# Reading a minibinder interface on a putative Se/S carrier protein

The starting design was a helical minibinder of 94 residues, modelled with its second helix lying across the target and its first and third helices adding contacts alongside. The target was a putative Se/S carrier protein-like domain-containing protein from Eubacteriales. All structures and binding effects described here were computed, and none was measured.

Target sequence: MQQIRYYILFPSHTEGMKLEKVLKEEKIKYTIVPTPRQLSTCCGISIMYNKEDEDKIEALINMHNVKILGFHSVDKKVKNPYL

Starting binder: NDPQARIIMALRGLKQLIKEAPKSDLDTVKKMIRAEKERVREDRQFMLEARREKKRKGEYSPKTRRRFERYERNFDLMDRMLEDIKRIVKRREQ

Predicted structure:
């Protein structure tokens, strides 16, 4: 029914690719998705992940020197940006 | 301020990235292209919904109409940019 979703935001497609490679190598489940409109971003896409993996992902980000904008969650309705 | 400017800038950045990305990164670029296409589709739906609402409320002045016509042109541009990026990826895979 209702679901909180968890996202990692990154500043560019390049940093997103670095992150994806690390998650794939470590066999951590992830999905490249459009960034929810509730979240500000420099890049229009983000990585959706499972909350239980967050601490491991954060350690890997630091180990591999991947630049991110943060870990975020979304449960709010979006306003229409064209109105 | 412009809801489309960030998307267009991101697509330009993606196009430059794919020209320079090693072949081993092309699978990830394909995933990024798919996500960007979904974003464009979602935003177009928001734009269409907003246009219908403005018309329904009698708020579709000539100024507002020109604004939505610009949005449509920009979505068409985004579609063309995504197709160009797909062609580059396809060429790089050969």
């Amino acid at each position: 029914m209702q679901q909180i979703r968890y996202y990692i935001l990154f500043p560019s497609h390049t940093e997103g690719m670095k992150l994806e490679k690390v998650l794939k190598e470590e066999k951590i489940k992830y999905t490249i998705v459009p960034t929810p409109r509730q979240l500000s971003t420099c890049c229009g896409i983000s990585i959706m992940y499972n909350k239980e993996d967050e601490d491991k992902i954060e350690a890997l980000i630091n180990m591999h020197n991947v630049k991110i904008l943060g870990f975020h969650s979304v449960d709010k309705k979006v306003k229409n940006p064209y109105l | 301020n412009d809801p489309q400017a960030r998307i267009i800038m991101a697509l330009r950045g993606l196009k430059q990235l794919i020209k320079e990305a090693p072949k081993s990164d092309l699978d990830t670029v394909k995933k990024m292209i798919r996500a960007e296409k979904e974003r464009v589709r979602e935003d177009r739906q928001f734009m269409l919904e907003a246009r219908r609402e403005k018309k329904r409320k009698g708020e579709y002045s000539p100024k507002t109409r020109r604004r939505f016509e610009r949005y449509e042109r920009n979505f068409d541009l985004m579609d063309r940019m995504l197709e160009d990026i797909k062609r580059i990826v396809k060429r790089r895979e050969q």

One end of binder helix 2 met the target helix carrying H13, M17 and E20. Its middle crossed the target's strand residues I32, V33, P34 and I45, and its far end reached target R37, in a loop, and target Y82, near the C terminus.

Each step edited the template, meaning the best design up to that point. Residues belong to the binder unless marked as the target's.

## The loop and the central strands

Step 1, R6F, outperformed the starting design in silico. Arginine at this helix 1 position had rested against target T41. Phenylalanine kept that contact and also reached target R37, which gained a backbone hydrogen bond with P3 and lost its contact with F46. An aromatic ring may have been a better neighbour for the target's arginine than another positive charge. R6F entered the template.

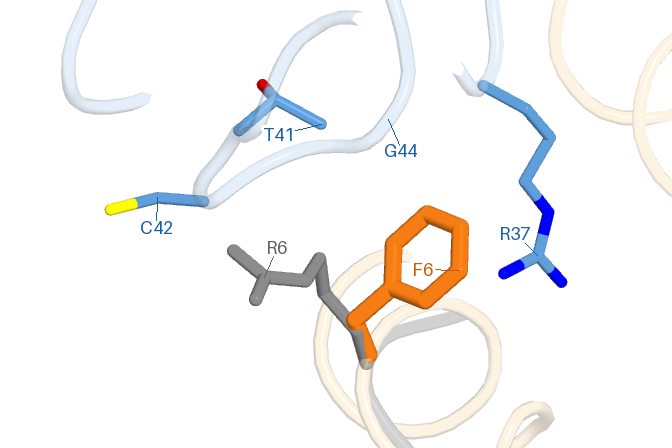
R6F is shown with the old side chain in gray, the new one in orange, and target R37, T41, C42 and G44 in blue. In every panel, a dashed line is a polar contact in that particular model; the text goes by what most predictions agree on, which may be fewer bonds.

Step 2 tried L17M/A35L, which scored below the template. Methionine touched target H13 and M17, as leucine had. On helix 2, however, A35 had nestled against target I32, V33 and I45, whereas L35 met only target P34, and T28 lost its hydrogen bond to target E20. The branched side chain may have pushed the helix off the strands, though neither edit was tested alone.

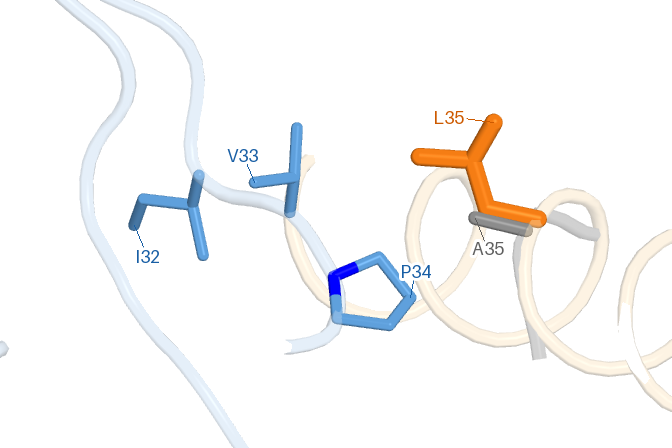
A35L beside target I32, V33 and P34, with the old binder superimposed on the new pose.

M32F/E36Q, step 3, scored about level with the template and was not kept. Phenylalanine covered the same patch as methionine: target H13, G16, M17, I32 and I45. Glutamine stayed against target I45 but exchanged glutamate's hydrogen bond to target H13 for one to the backbone of target C43. Similar coverage and a traded bond plausibly left the balance unchanged.

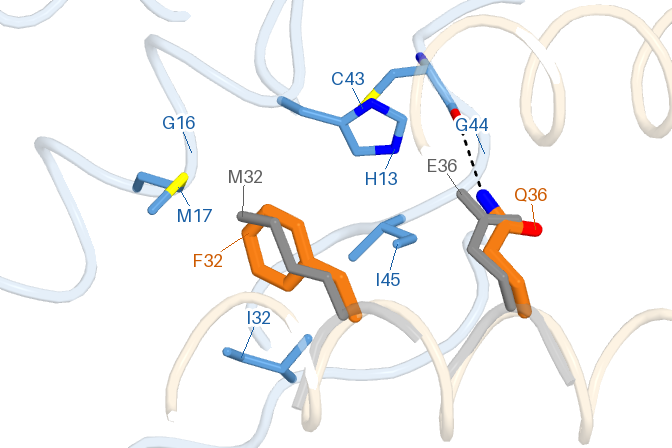
M32F/E36Q among target H13, M17, I32, C43 and I45.

In step 4, A35Y/M47W scored far below the template. Tyrosine retained alanine's contacts with target I32 and V33 but met target P34 in place of I45. Tryptophan lay against target Y82, as methionine had. Elsewhere, T28 lost its hydrogen bond to target E20 and M32 left target G16, suggesting that added bulk disturbed the seating of helix 2. This pair alone could not show which edit was responsible.

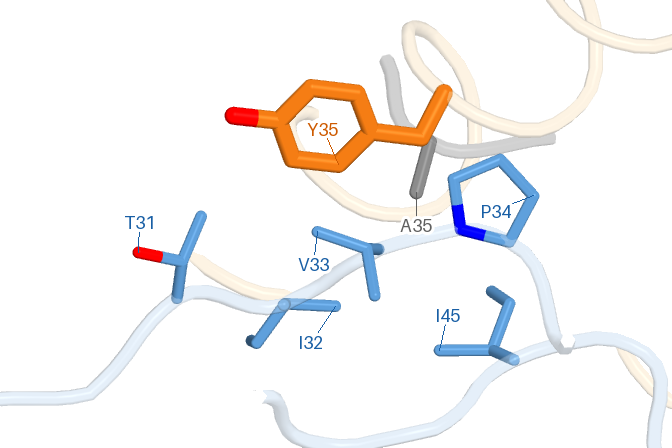
A35Y beside target T31, I32, V33, P34 and I45.

## Around target R37 and the neighbouring surfaces

Step 5, D43L/F68M, underperformed the template in silico. D43 had formed a salt bridge with target R37 and a hydrogen bond with target Y82. Leucine's side chain can make neither, and it only grazed the arginine. On helix 3, M68 gave up the faint contact of F68 with target Y82, and P3 and Q4 left that tyrosine too. Losing the polar interactions at 43 is a likely cause, although it was not isolated.

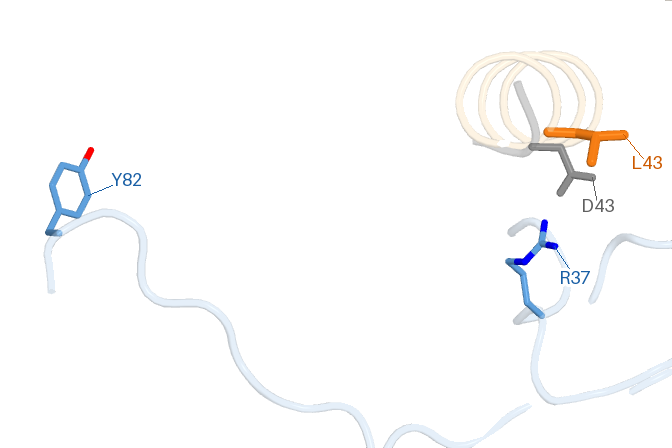
D43L with target R37 and Y82.

The pair in step 6, A10I/R67M, scored below the template. Alanine had touched target C43, and isoleucine extended this to target G44. M67 lost the arginine's marginal contact with target Y82, while F6 parted from target R37 and K54 from target L83. A beta-branched residue may have been awkward so close to the loop, but either edit could have contributed.

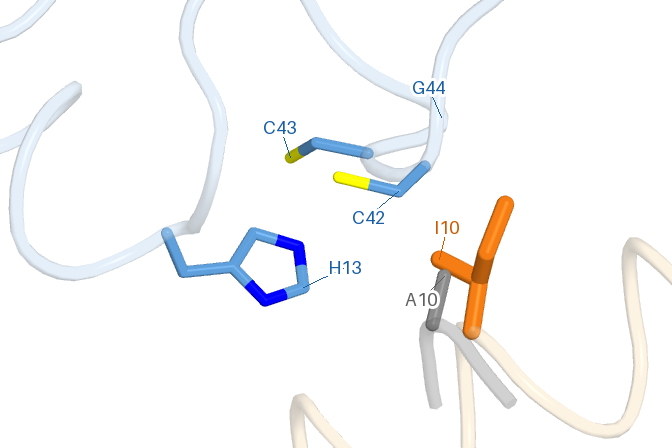
A10I next to target H13, C42, C43 and G44.

Step 7 made A35Y alone, and it underperformed the template by a wide margin in silico. Tyrosine touched all of alanine's partners, target I32, V33 and I45, plus target P34. Yet K31 lost target I32, and both P3 and F6 lost target R37. This edit was therefore enough for a large drop without M47W, probably because its rigid ring could fit only at the expense of contacts elsewhere.

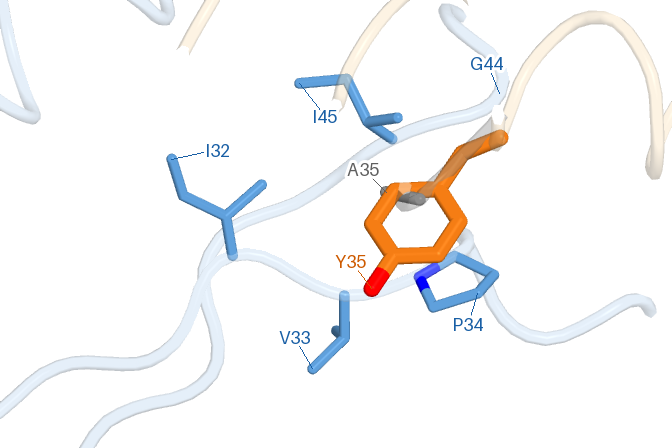
A35Y with target I32, V33, P34, G44 and I45.

With A50I, step 8 scored below the template. Toward the end of helix 2, alanine had sat against target Y82 and L83. Isoleucine added target N80, but E53 and K54 both came away from target L83, and F46 from target V78. The small residue may have let the target's tail lie more closely along the helix.

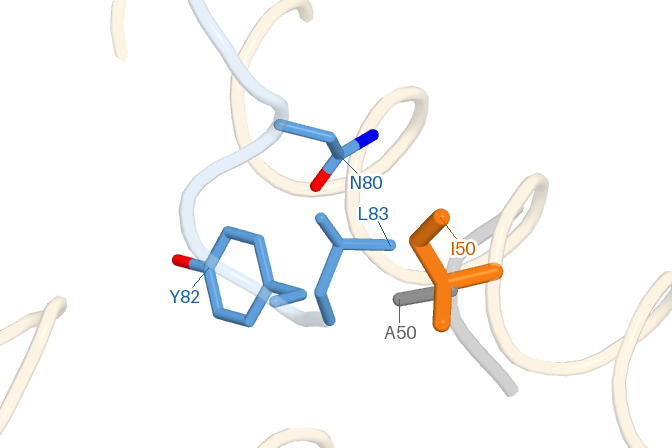
A50I alongside target N80, Y82 and L83.

The charge reversal R39D, step 9, underperformed the template in silico. Arginine had touched target P34 and hydrogen-bonded to the backbone of target T35, despite lying near the positive target R37. Aspartate kept target P34, reached target G44, and made a salt bridge and a backbone hydrogen bond with target R37. That looks attractive, but the bond to target T35 was gone, and P3 and F6 lost target R37. The new pairing may have displaced more useful interactions.

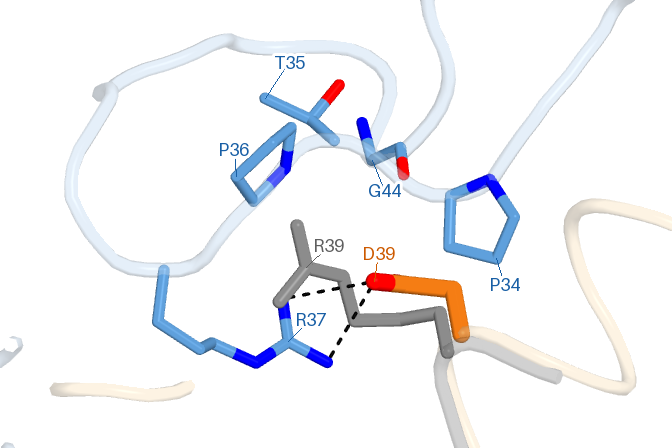
R39D near target P34, T35, P36, R37 and G44.

Step 10, A35K, came out about even with the template in silico, so alanine stayed. Lysine exchanged contacts with target I32, V33 and I45 for target P34, while L14 and L17 lost contacts on the target helix. These changes do not explain the even result. Possibly lysine's flexible chain could bend toward solvent in a way that leucine and tyrosine could not.

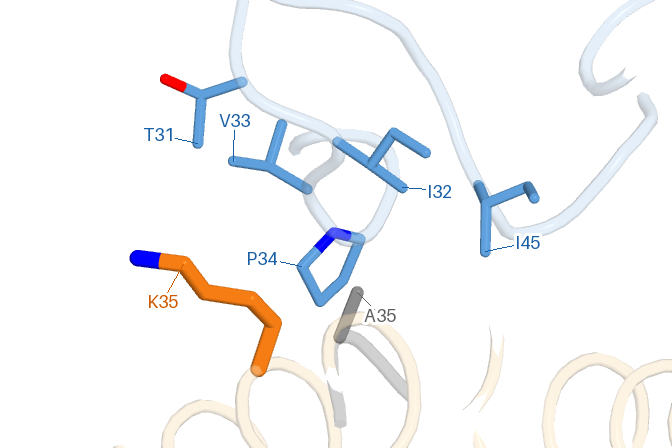
A35K beside target T31, I32, V33, P34 and I45.

## The flanks: target E20 and the C-terminal tail

Step 11 combined P3I/K31R and scored far below the template. K31 had made a salt bridge to target E20, a hydrogen bond to target Y30 and a contact with target I32. Arginine retained only the salt bridge and still lay near the positive target K24. Isoleucine touched target R37 and P81, replacing proline's backbone hydrogen bond with target R37 and its contact with target Y82. Both sites lost interactions, so the drop cannot be assigned to one.

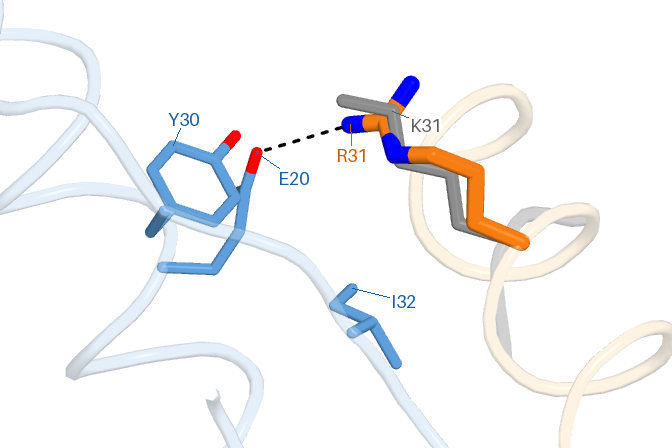
K31R with target E20, Y30 and I32.

F75Y, on helix 3, underperformed the template in silico in step 12. The ring still lay against target Y82, and the residue now hydrogen-bonded to it as well. Meanwhile Q4 lost that tyrosine, and P3 and F6 lost target R37. A hydroxyl must shed water to enter an interface, and the new bond may not have repaid that cost.

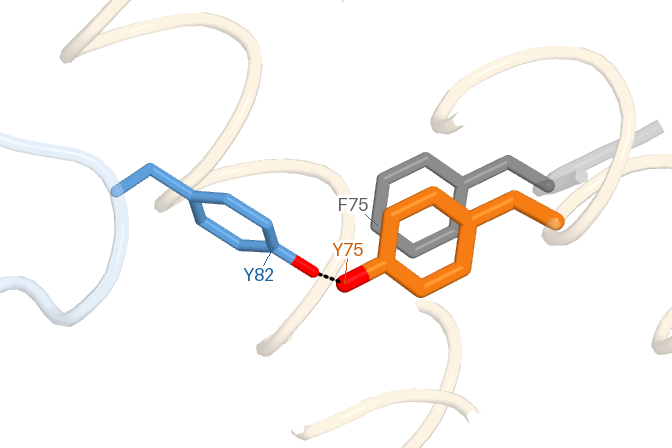
F75Y beside target Y82.

Step 13, R67V, scored on a par with the template and was not adopted. Arginine had only brushed target Y82, and valine made no lasting contact with the target. Position 67 apparently mattered little, which points toward A10I in step 6, although that step used methionine at 67.

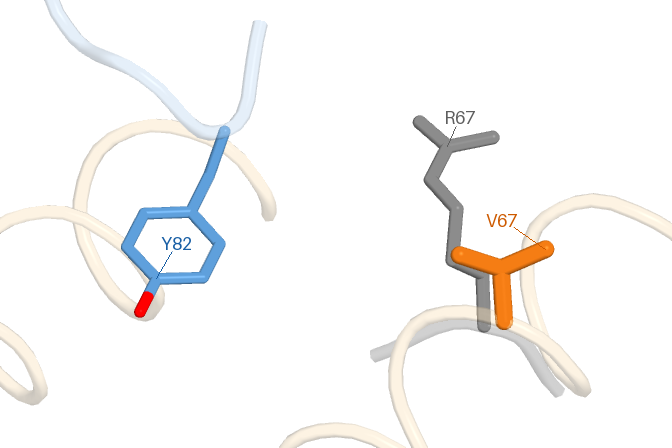
R67V shown with target Y82.

In step 14, F46I roughly matched the template in silico, leaving it unchanged. Phenylalanine had spread over target V78, N80, P81 and Y82. Isoleucine kept just the contact with target Y82 and the backbone hydrogen bond to target N80. Either broad coverage of the tail was dispensable, or new contacts from R67 and F68 to target Y82 compensated.

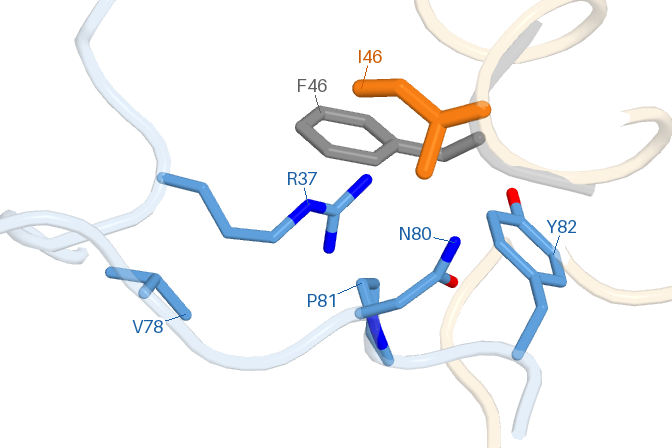
F46I among target R37, V78, N80, P81 and Y82.

Step 15 introduced F75L, which scored above the template. Where phenylalanine had leaned on target Y82, leucine scarcely reached it. Q4 gained a hydrogen bond to that tyrosine, and R39 gained packing and a backbone hydrogen bond with target R37 as P3 and F6 let go of it. Taken with F75Y, this suggests that a smaller nonpolar residue gave its neighbours room to settle. The template now carried R6F/F75L.

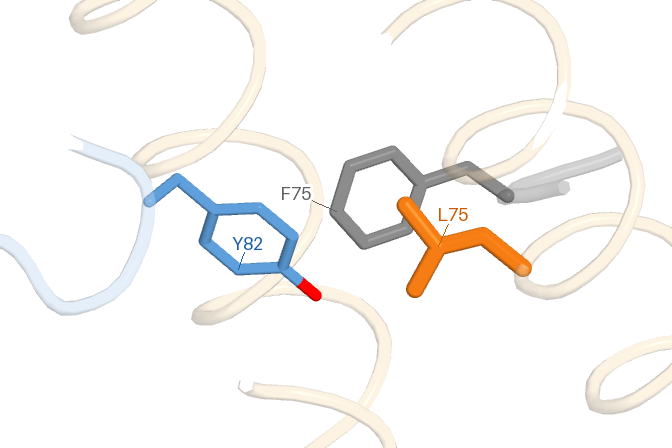
F75L beside target Y82.

## Helix 2 along target P34 and R37

Step 16, F6R/D43E, outperformed that template in silico, and both edits were carried forward. F6 had by now only skimmed target C42, and the restored arginine was similarly loose against target T41 and C42. Glutamate kept aspartate's salt bridge to target R37 but dropped its contact with target Y82. I7 gained target G44 and V29 gained target M17, while P3 and Q4 lost contacts with the tail.

Glutamate's extra reach may have preserved the bridge while the binder settled toward the target's body. Phenylalanine's earlier advantage may also have faded once it left target R37. The two edits were not separated, however.

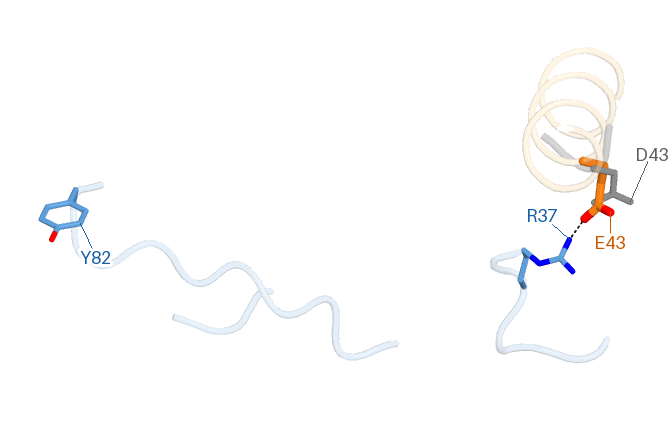
D43E with target R37 and Y82.

E38M, step 17, scored about the same as the template and was not retained. Both side chains rested on target P34, suggesting that this contact relied on their carbon chains more than on charge.

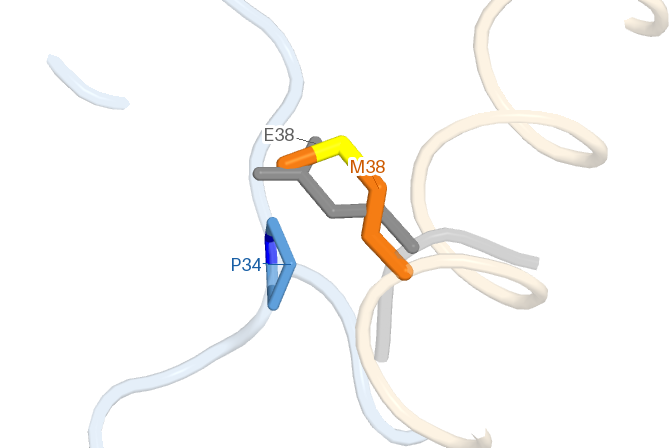
E38M next to target P34.

## The whole interface

The best design came from step 16 and scored far above the start, with a confidently predicted interface. Because position 6 had returned to arginine, its net edits were D43E/F75L.

Final binder: NDPQARIIMALRGLKQLIKEAPKSDLDTVKKMIRAEKERVREERQFMLEARREKKRKGEYSPKTRRRFERYERNLDLMDRMLEDIKRIVKRREQ

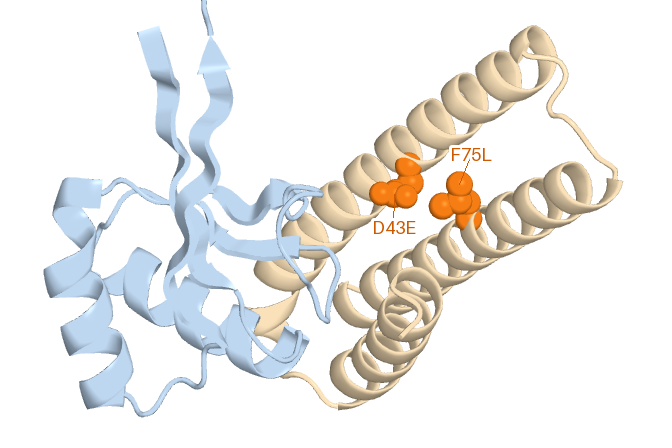
The final complex, with the target in pale blue, the binder in pale orange, and the side chains changed by D43E/F75L as orange spheres.

The predictions favored an interface carried by helix 2. Nonpolar side chains at 29, 32 and 35, supported by L14 and L17, covered the target's helix and strands. Polar partners surrounded them: D25 for target K21, T28 and K31 for target E20, and E36 for target H13. An acid at 43, glutamate in the best design, paired with target R37, although the evidence for it came from paired edits.

They also favored alanine at 35, 50 and probably 10, arginine over aspartate at 39, and leucine over either aromatic residue tried at 75. Lysine was tolerated at 35, as were the replacements at 38, 46 and 67, and extensive contact with the target's tail appeared unnecessary. The clearest things to avoid were tyrosine at 35 and the P3I/K31R pair. More generally, edits that added a local contact often scored lower when the rest of the interface gave up contacts in return.